# Reading an antibody interface on a Mor family protein

The target is a Mor transcription activator family protein from Candidatus Accumulibacter: MLPRFEDLDPETSNLVESFLPASALEMVRLIGLQAALLLIEHFGGTEVHFIREKETCFPRDFLALAKVIGTEKAAILAREYPEADRMYVPRCLKAMNALRNREIMALADKMIREKSRWKVYIDLARQYGTSTRTIQGILNGKGKRA

The starting binder is an antibody Fv: VH: QVQLQQSRAELARPGASVKMSCKASGYTFTADRIQWVKQRPGQALEWIGYIIPSVDFIKNNQKFKDKATLTADKSSSTAYMQLSSLTSDDSAVYYCARQSLFYSYWGQGTTLTVSS VL: DIVLTQSPAILSVTPGDSVSLSCRASQSVDEDLHWYQQRSHESPRLLITYISSLKSGIPSRFSGNGSGTDFTLNINSVETEDFGMYFCQQDMYGLGTFGGGTKLEIK

This is the structural model for those sequences.
Amino acid sequence: MLPRFEDLDPETSNLVESFLPASALEMVRLIGLQAALLLIEHFGGTEVHFIREKETCFPRDFLALAKVIGTEKAAILAREYPEADRMYVPRCLKAMNALRNREIMALADKMIREKSRWKVYIDLARQYGTSTRTIQGILNGKGKRA
Amino acid sequence: QVQLQQSRAELARPGASVKMSCKASGYTFTADRIQWVKQRPGQALEWIGYIIPSVDFIKNNQKFKDKATLTADKSSSTAYMQLSSLTSDDSAVYYCARQSLFYSYWGQGTTLTVSS
Amino acid sequence: DIVLTQSPAILSVTPGDSVSLSCRASQSVDEDLHWYQQRSHESPRLLITYISSLKSGIPSRFSGNGSGTDFTLNINSVETEDFGMYFCQQDMYGLGTFGGGTKLEIK
């Protein structure tokens, strides 16, 4: 499983879960919050196709999942999800916006100890693939809500 | 800033193959999707497919399944699209777009001209 | 396959006019409907994602609304820089489709 979302504090975890739709909460129940968030980040808005013609035969989509969440958790999804050969991964925009904004805020708090505020804006904008105006909006209070 | 640089314009003969590139710079995310889009002169955008380079996950428009092959090289942050068995209908501008849940960036386009 | 039908094909307006561009889907696309602008000789640019979410850096005179199969892009007080092509896109289940486009032109 990829090393991301492993250090979410309880406040952030509760906030993010409060915005997840029912289908994403089912993924959290099956594979845990960290793995569910990784799945949403990589595959949000896509349909993953499982082919279960043979118990040991995993299709290309399954292998892609396993690269993100590990083989064991990918197998749990392939076995337990309804709609035998298909799984839609919801985008979870409100939850993922809240998560991104809290990460940016936490990173900015650390970075301001070493850099000017403008340099922080530039570095975060590059890291998150966005504009400095967006970063400023998040840090100046726009990002406090999802 | 995020920049996508696409390869130069191509001139090809019918029946040939070409391989286009789309190189990203200015960011470090690996969860991105690289979308490819065709636009013939004066016509609408036509979706070809996308690749998620981090996990080699590909979705194609069925129309392009046998026409376009999508690949990527994570070490160089470059995506590739190979078009095979070229015909005059393949003459178009081809765009790559790098996107996530929150952003979308487009390359400048690569013009392909297929003529005898 | 999902078909997106945009209307009108051409919309001629004077700067300062407010306009609405229509996109109709052949079946429900839930919230997976996005709007792009393409000025002459430029790459497409994403304006609005998920029906109504305005992208960073896009002027607030742009807005989107709709649901299910019927979607609208609104431009309040068109400016000279707004002329060009507008496309809707759906990508439900990750399978993208573009509409045929609306050309917004002066006059």
């Amino acid at each position: 499983m990829l090393p991301r979302f492993e250090d979410l504090d309880p406040e952030t975890s509760n906030l993010v879960e409060s915005f997840l739709p029912a289908s994403a909460l089912e993924m959290v129940r099956l594979i845990g919050l960290q793995a569910a968030l990784l799945l949403i980040e990589h595959f949000g808005g896509t349909e993953v196709h499982f082919i279960r013609e043979k118990e040991t035969c995993f299709p290309r989509d399954f292998l892609a999942l396993a690269k993100v969440i590990g083989t064991e958790k990918a197998a749990i999804l392939a076995r337990e999800y309804p709609e035998a050969d298909r799984m839609y991964v919801p985008r979870c925009l409100k939850a993922m916006n809240a998560l991104r904004n809290r990460e940016i805020m936490a990173l900015a708090d650390k970075m301001i100890r070493e850099k000017s505020r403008w340099k922080v804006y530039i570095d975060l904008a590059r890291q998150y693939g966005t504009s400095t105006r967006t970063i400023q909006g998040i840090l100046n209070g726009k990002g406090k809500r999802a | 800033q995020v920049q996508l640089q696409q390869s130069r314009a191509e001139l090809a003969r019918p029946g040939a193959s070409v391989k286009m590139s789309c190189k990203a710079s200015g960011y470090t995310f690996t969860a991105d999707r690289i979308q490819w889009v065709k636009q013939r002169p004066g016509q609408a955008l036509e979706w070809i497919g996308y690749i998620i380079p981090s996990v080699d996950f590909i979705k194609n428009n069925q129309k392009f399944k046998d026409k376009a092959t999508l690949t990527a090289d994570k070490s160089s942050s470059t995506a590739y699209m190979q078009l095979s068995s070229l015909t005059s209908d393949d003459s178009a501008v081809y765009y790559c777009a790098r996107q996530s849940l929150f952003y979308s960036y487009w390359g400048q386009g690569t013009t392909l001209t297929v003529s005898s | 396959d999902i078909v997106l039908t945009q209307s009108p094909a051409i919309l001629s307006v004077t700067p300062g006019d407010s306009v609405s561009l229509s996109c109709r889907a052949s079946q429900s696309v839930d919230e997976d409907l996005h709007w792009y602008q393409q000025r002459s000789h430029e790459s497409p640019r994403l304006l609005i994602t998920y029906i109504s979410s305005l992208k960073s850096g896009i002027p607030s005179r742009f807005s989107g609304n709709g649901s299910g199969t019927d979607f609208t892009l609104n431009i309040n007080s068109v400016e000279t820089e707004d002329f060009g092509m507008y496309f809707c896109q759906q990508d439900m289940y990750g399978l993208g489709t573009f509409g045929g486009g609306t050309k917004l032109e002066i006059k």

Numbering is sequential along each chain. Binder residues are marked VH or VL, and unmarked residues belong to the target.

VH CDR2 lies against Phe43 and the helix carrying Asp61, Ala64 and Lys67. VL CDR3 meets the Gly45–Glu47 strand and Tyr88. VL Asp32 and VL Asp91 form salt bridges with the target's Arg91, while VH CDR3 reaches Leu93, Met96 and Arg100.

All structures and binding outcomes here are computed, not measured. Each variant is built on and compared with the working design, the best so far.

## 1. VH Ser54Pro/Asp56Gly

In CDR2, VH Ser54 only grazes His42, and VH Asp56 brushes Arg60 and Lys67. True or false: this variant is predicted to bind less well than the working design?

True, so it is set aside. Neither new residue keeps a steady contact, and VH Val55 loses Phe43. A rigid proline and a flexible glycine may reshape the loop, which also gives up an acid near basic residues.

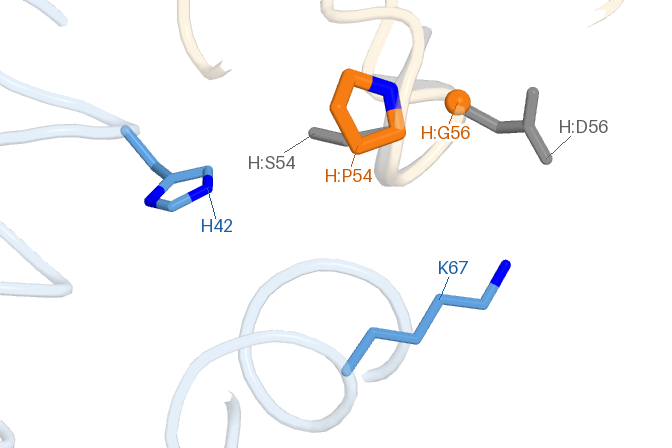
VH Ser54Pro/Asp56Gly with His42 and Lys67; close-ups show old side chains in gray, new ones in orange and target residues in blue. In every panel, a dashed line is a polar contact in that particular model; the discussion ignores those that don't recur across predictions.

## 2. VH Phe102Tyr/VL Met92Leu

VH Phe102 in CDR3 rests against Arg100, while VL Met92 in CDR3 has no lasting target contact. Is this pair an upgrade?

Yes, a predicted upgrade, and it becomes the working design. VH Tyr102 keeps Arg100 and adds Tyr128, while VL Leu92 stays off the target. The added contact or a change in the VL loop could be responsible; this variant cannot separate them.

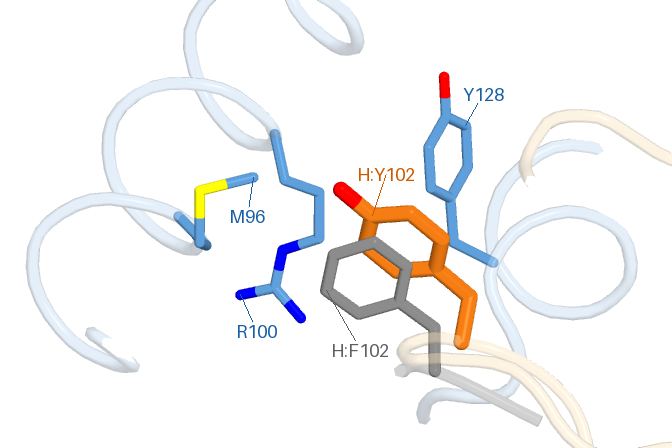
VH Phe102Tyr with Met96, Arg100 and Tyr128, the old binder overlaid on the new pose.

## 3. VH Arg33Lys/Phe57Leu

VH Arg33 in CDR1 hydrogen-bonds to the backbone of His42 and Gly44, despite the like charge of nearby Arg91. VH Phe57 in CDR2 nestles among Phe43, Thr46, Val48, Asp61 and Ala64. Should this variant be considered a downgrade?

Yes, a large predicted downgrade. VH Lys33 loses the backbone bonds but remains near Arg91, and VH Leu57 misses Thr46 and Val48. VH Tyr50 also loses its bond to Thr46, and VH Ile52 leaves Phe43. Lysine probably cannot replace arginine's forked hydrogen-bonding group, nor leucine a broad ring.

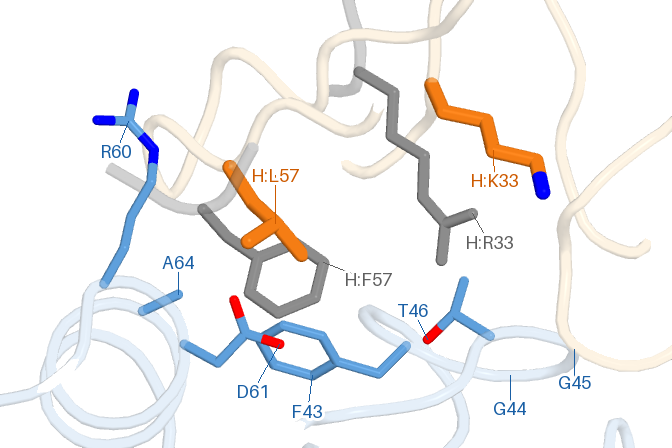
VH Arg33Lys/Phe57Leu with Phe43, Gly44, Thr46, Asp61 and Ala64.

## 4. VH Tyr102Phe

VH Tyr102 lies against Arg100 and Tyr128. Is binding better after restoring phenylalanine, or not?

Not better: predicted binding is about unchanged, and tyrosine stays. The phenylalanine contacts Met96, Asn97 and Arg100. The hydroxyl seems dispensable, which points to VL Met92Leu as the source of variant 2's gain.

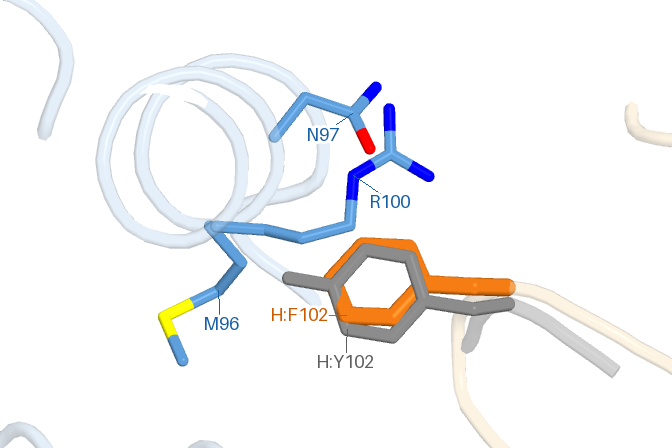
VH Tyr102Phe with Met96, Asn97 and Arg100, the old binder overlaid on the new pose.

## 5. VH Arg33Met/VL Tyr93Val

VH Arg33 bonds to the His42 and Gly44 backbone. VL Tyr93 in CDR3 covers Glu47 and Tyr88, and its backbone bonds to Thr46. What is this pair likely to do to binding?

Likely diminish it sharply, and no reliable pose emerges. Methionine cannot donate arginine's hydrogen bonds and valine covers less surface than tyrosine, so either could be at fault.

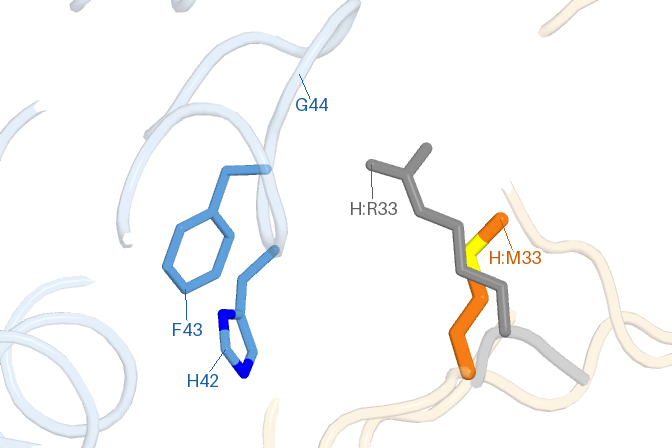
VH Arg33Met with His42, Phe43 and Gly44, the variant overlaid on the earlier design's pose.

## 6. VH Lys59Glu

VH Lys59 in CDR2 hydrogen-bonds to His49 and the Glu47 backbone. How would you summarise the consequence of reversing its charge?

Greatly reduced predicted binding, with no trustworthy placement on the target. Glutamate cannot donate a bond to a backbone carbonyl, and nearby Glu47 and Asp61 probably repel it.

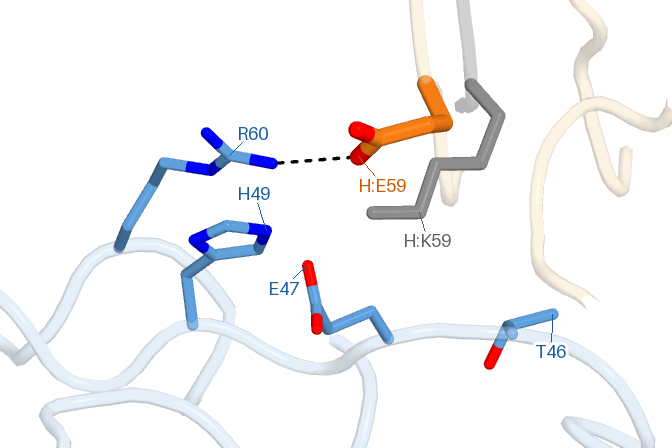
VH Lys59Glu with Thr46, Glu47, His49 and Arg60.

## 7. VH Phe57Glu/VL Gly94Ser

VH Phe57 sits between Phe43, the strand and the Asp61 helix. VL Gly94 in CDR3 makes a backbone-to-backbone hydrogen bond with Gly45. True or false: this variant is predicted to bind less well?

True, far less well, and its pose is uncertain. A carboxylate in a largely nonpolar pocket beside Asp61 is a plausible cause, though the serine may contribute.

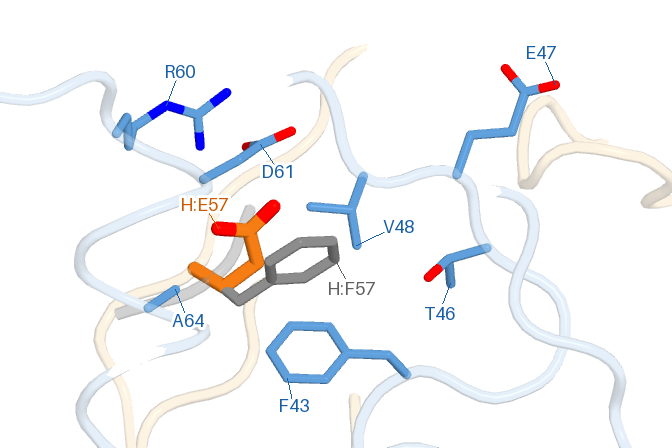
VH Phe57Glu with Phe43, Thr46, Val48, Asp61 and Ala64.

## 8. VL Tyr93Arg/Gly94Met

These neighbours hold the strand: VL Tyr93 bonds to Thr46 and covers Glu47 and Tyr88, while VL Gly94 pairs with Gly45. Is replacing both an upgrade?

No, a steep predicted downgrade. VL Arg93 forms a salt bridge with Glu47 and keeps Tyr88, but loses the bond to Thr46, as does VH Tyr50. VL Met94 retains the Gly45 bond and presses against Thr46. The long side chains may disturb the fit around Thr46 more than a salt bridge can repay.

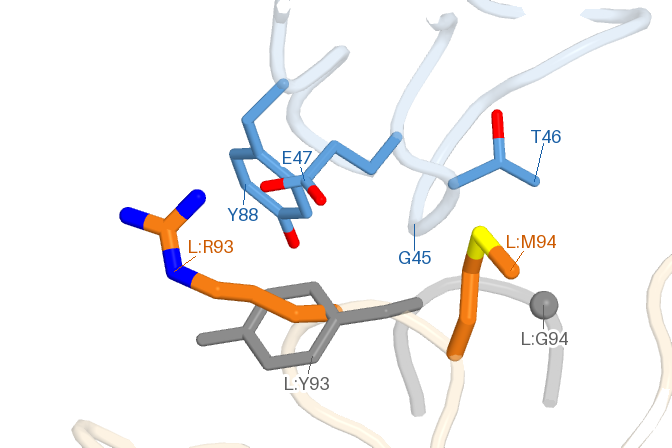
VL Tyr93Arg/Gly94Met with Gly45, Thr46, Glu47 and Tyr88.

## 9. VH Lys59Arg/VL Asp91Glu

VH Lys59 bonds to Glu47 and His49. VL Asp91 in CDR3 holds the target's Arg91 by a salt bridge and a backbone hydrogen bond. Should these charge-preserving mutations be considered a downgrade?

Yes, a predicted downgrade. VH Arg59 keeps the Glu47 bond and gains a salt bridge with Asp61, but now merely leans on His49. VL Glu91 keeps its salt bridge without the backbone bond. Contacts with His42, Phe43 and Thr46 vanish elsewhere, suggesting that the extra length shifts the interface.

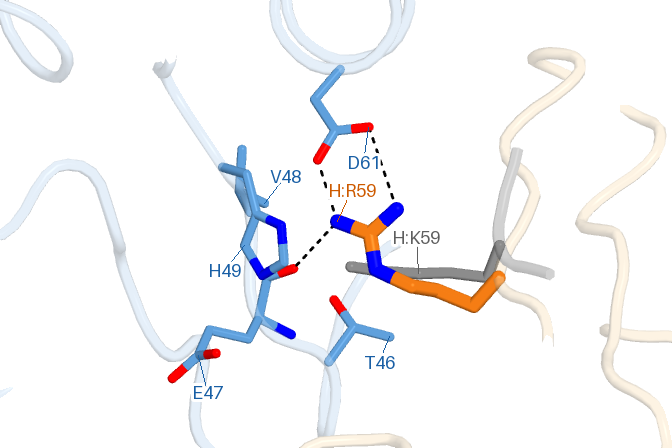
VH Lys59Arg with Glu47, His49 and Asp61.

## 10. VH Tyr102Phe/VL Gly96Ser

VH Tyr102 touches Arg100 and Tyr128, while VL Gly96 in CDR3 has no stable target contact. Is binding better after these mutations, or not?

Better, the prediction says, and both enter the working design. VH Phe102 again meets Met96, Asn97 and Arg100, and VH Arg33 loses its His42 bond. Since the phenylalanine alone was neutral, VL Ser96 probably brings the gain. It makes no steady contact, but may stiffen its loop.

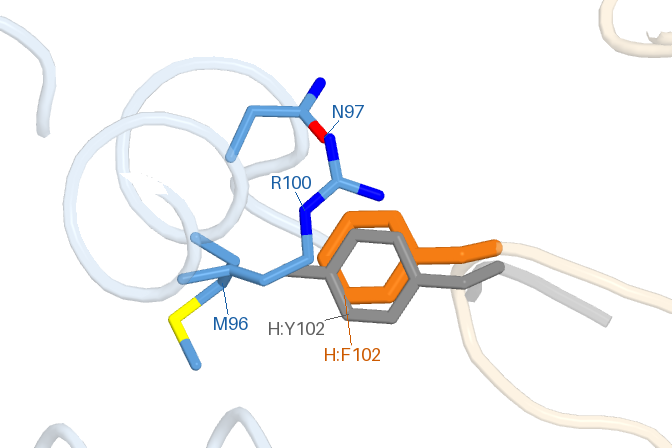
VH Tyr102Phe with Met96, Asn97 and Arg100, the old binder overlaid on the new pose.

## 11. VH Phe29Ser

VH Phe29 in CDR1 does not consistently touch the target. What is serine here likely to do to binding?

Likely enhance it, and the mutation is carried forward. The serine also stays off the target, but VH Thr30 now packs against and hydrogen-bonds to His42, and VH Arg33 regains its bond to that residue's backbone. Removing the bulky ring may let CDR1 settle closer.

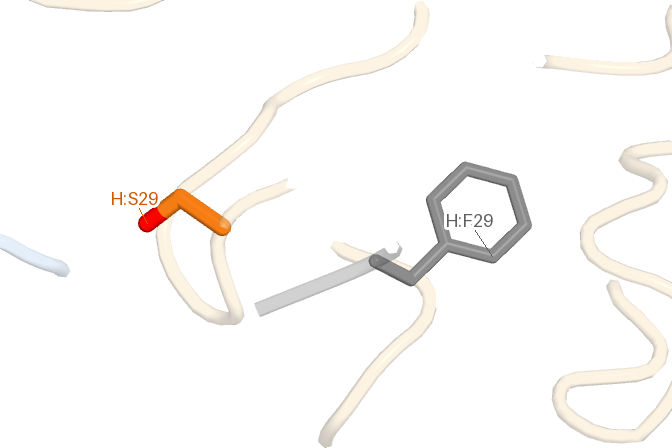
VH Phe29Ser, the old binder overlaid on the new pose, with no target residue near enough to draw.

## 12. VH Arg33Tyr/VL Tyr93Ala

VH Arg33 bonds to the His42 and Gly44 backbone, and VL Tyr93 lies over Glu47 and Tyr88. How would you summarise this variant's effect?

Much weaker predicted binding, without a dependable pose. Tyrosine is unlikely to reproduce arginine's bonds, and alanine removes the ring beside Tyr88. Their shares of the loss are unknown.

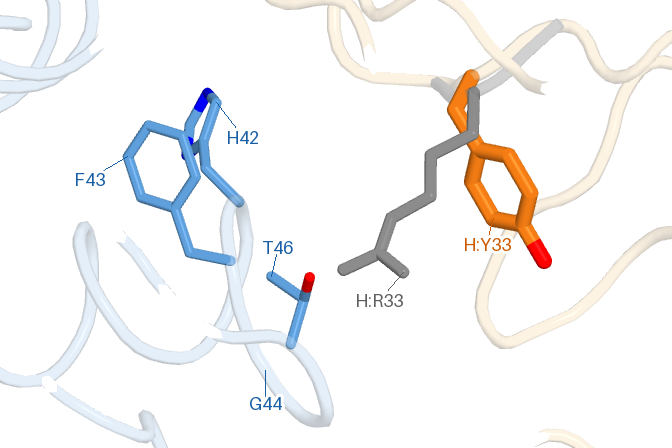
VH Arg33Tyr with His42, Phe43, Gly44 and Thr46, the variant overlaid on the earlier design's pose.

## 13. VH Val55Tyr/Phe57Leu

VH Val55 in CDR2 fits against Ala64, Lys67 and Val68, next to the pocket holding VH Phe57. True or false: this variant is predicted to bind less well?

True, by a wide margin, and no convincing complex forms. Tyrosine may crowd the helix while leucine underfills the pocket.

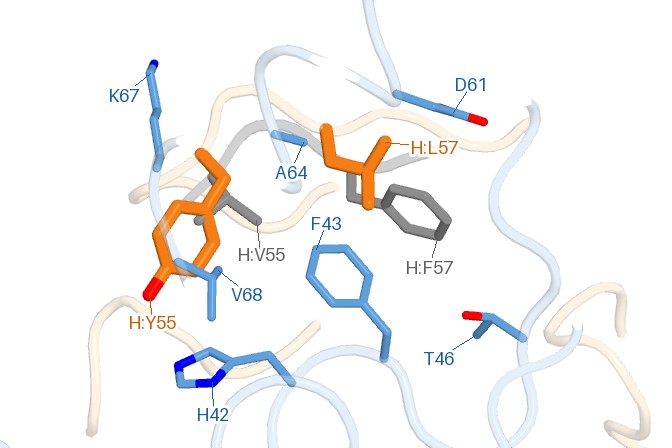
VH Val55Tyr/Phe57Leu with Phe43, Asp61, Ala64, Lys67 and Val68.

## 14. VH Val55Thr/VL Gly94Lys

VH Val55 touches Ala64, Lys67 and Val68, and VL Gly94 pairs with the Gly45 backbone. Is this variant an upgrade?

No, a predicted downgrade. VH Thr55 loses Val68. VL Lys94 lies against Gly45 and Thr46 without the backbone bond, and VH Tyr50 and VH Phe57 both lose Thr46. Polarity may suit the helix patch poorly, and a long side chain may again crowd the strand.

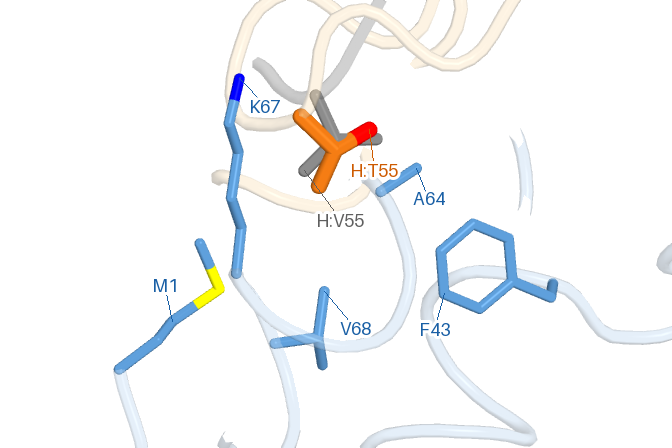
VH Val55Thr with Phe43, Ala64, Lys67 and Val68.

## 15. VH Phe57Tyr/VL Gly94Asn

VH Phe57 fills the pocket beside Phe43 and Val48, and VL Gly94 bonds to Gly45. Should this variant be considered a downgrade?

No, essentially a lateral move in predicted binding, so the working design stands. VH Tyr57 gains a hydrogen bond to Asp61 but loses Val48. VL Asn94 trades the Gly45 bond for bonds to Thr46, Arg91 and the Gly44 backbone. VH Tyr50 and VH Lys59 lose their bonds to Thr46 and Glu47, so gains and losses may cancel.

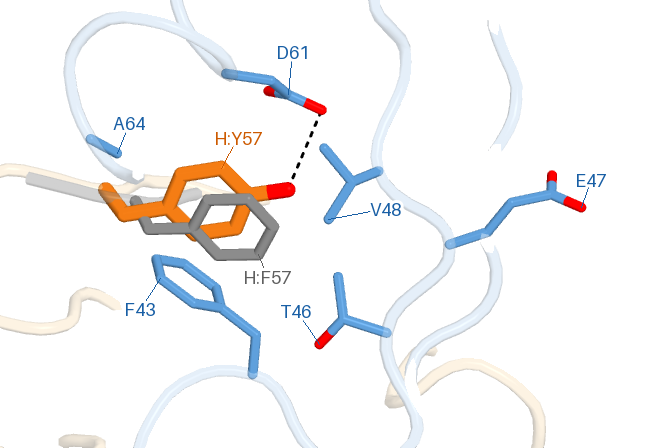
VH Phe57Tyr with Phe43, Thr46, Val48, Asp61 and Ala64.

## The resulting design

Variant 11 is the best overall, with a confidently modelled interface and far better predicted binding than the start. It differs by VH Phe29Ser/VL Met92Leu/Gly96Ser.

Its sequence is: VH: QVQLQQSRAELARPGASVKMSCKASGYTSTADRIQWVKQRPGQALEWIGYIIPSVDFIKNNQKFKDKATLTADKSSSTAYMQLSSLTSDDSAVYYCARQSLFYSYWGQGTTLTVSS VL: DIVLTQSPAILSVTPGDSVSLSCRASQSVDEDLHWYQQRSHESPRLLITYISSLKSGIPSRFSGNGSGTDFTLNINSVETEDFGMYFCQQDLYGLSTFGGGTKLEIK

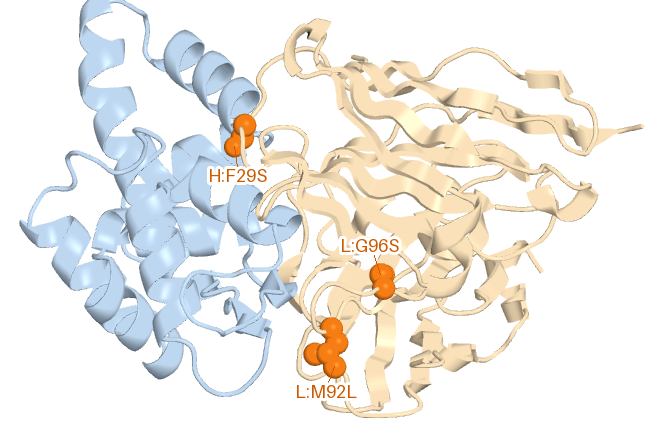
The final complex, with the target pale blue, the binder pale orange and side chains that differ from the start as orange spheres.

## What this target wants

The predictions favor a binder that hydrogen-bonds along His42–Glu47, using arginine at VH 33, lysine at VH 59 and the backbone of VL Gly94. They favor an aromatic ring at VH 57 beside Phe43, a small nonpolar residue at VH 55, and tyrosine at VL 93 against Tyr88. Either phenylalanine or tyrosine serves at VH 102 against Arg100. The aspartates at VL 32 and VL 91 complement the target's Arg91, though VL 32 was never varied.

They disfavor an acid at VH 59. Variants that replace VH Arg33 or VL Tyr93, remove the VH 57 ring or put a long side chain at VL 94 also fare poorly, although those mutations always came in pairs. New salt bridges do not guarantee a gain. The lasting mutations make no steady target contact themselves, so the predictions favor keeping the contact residues and adjusting the loops that present them.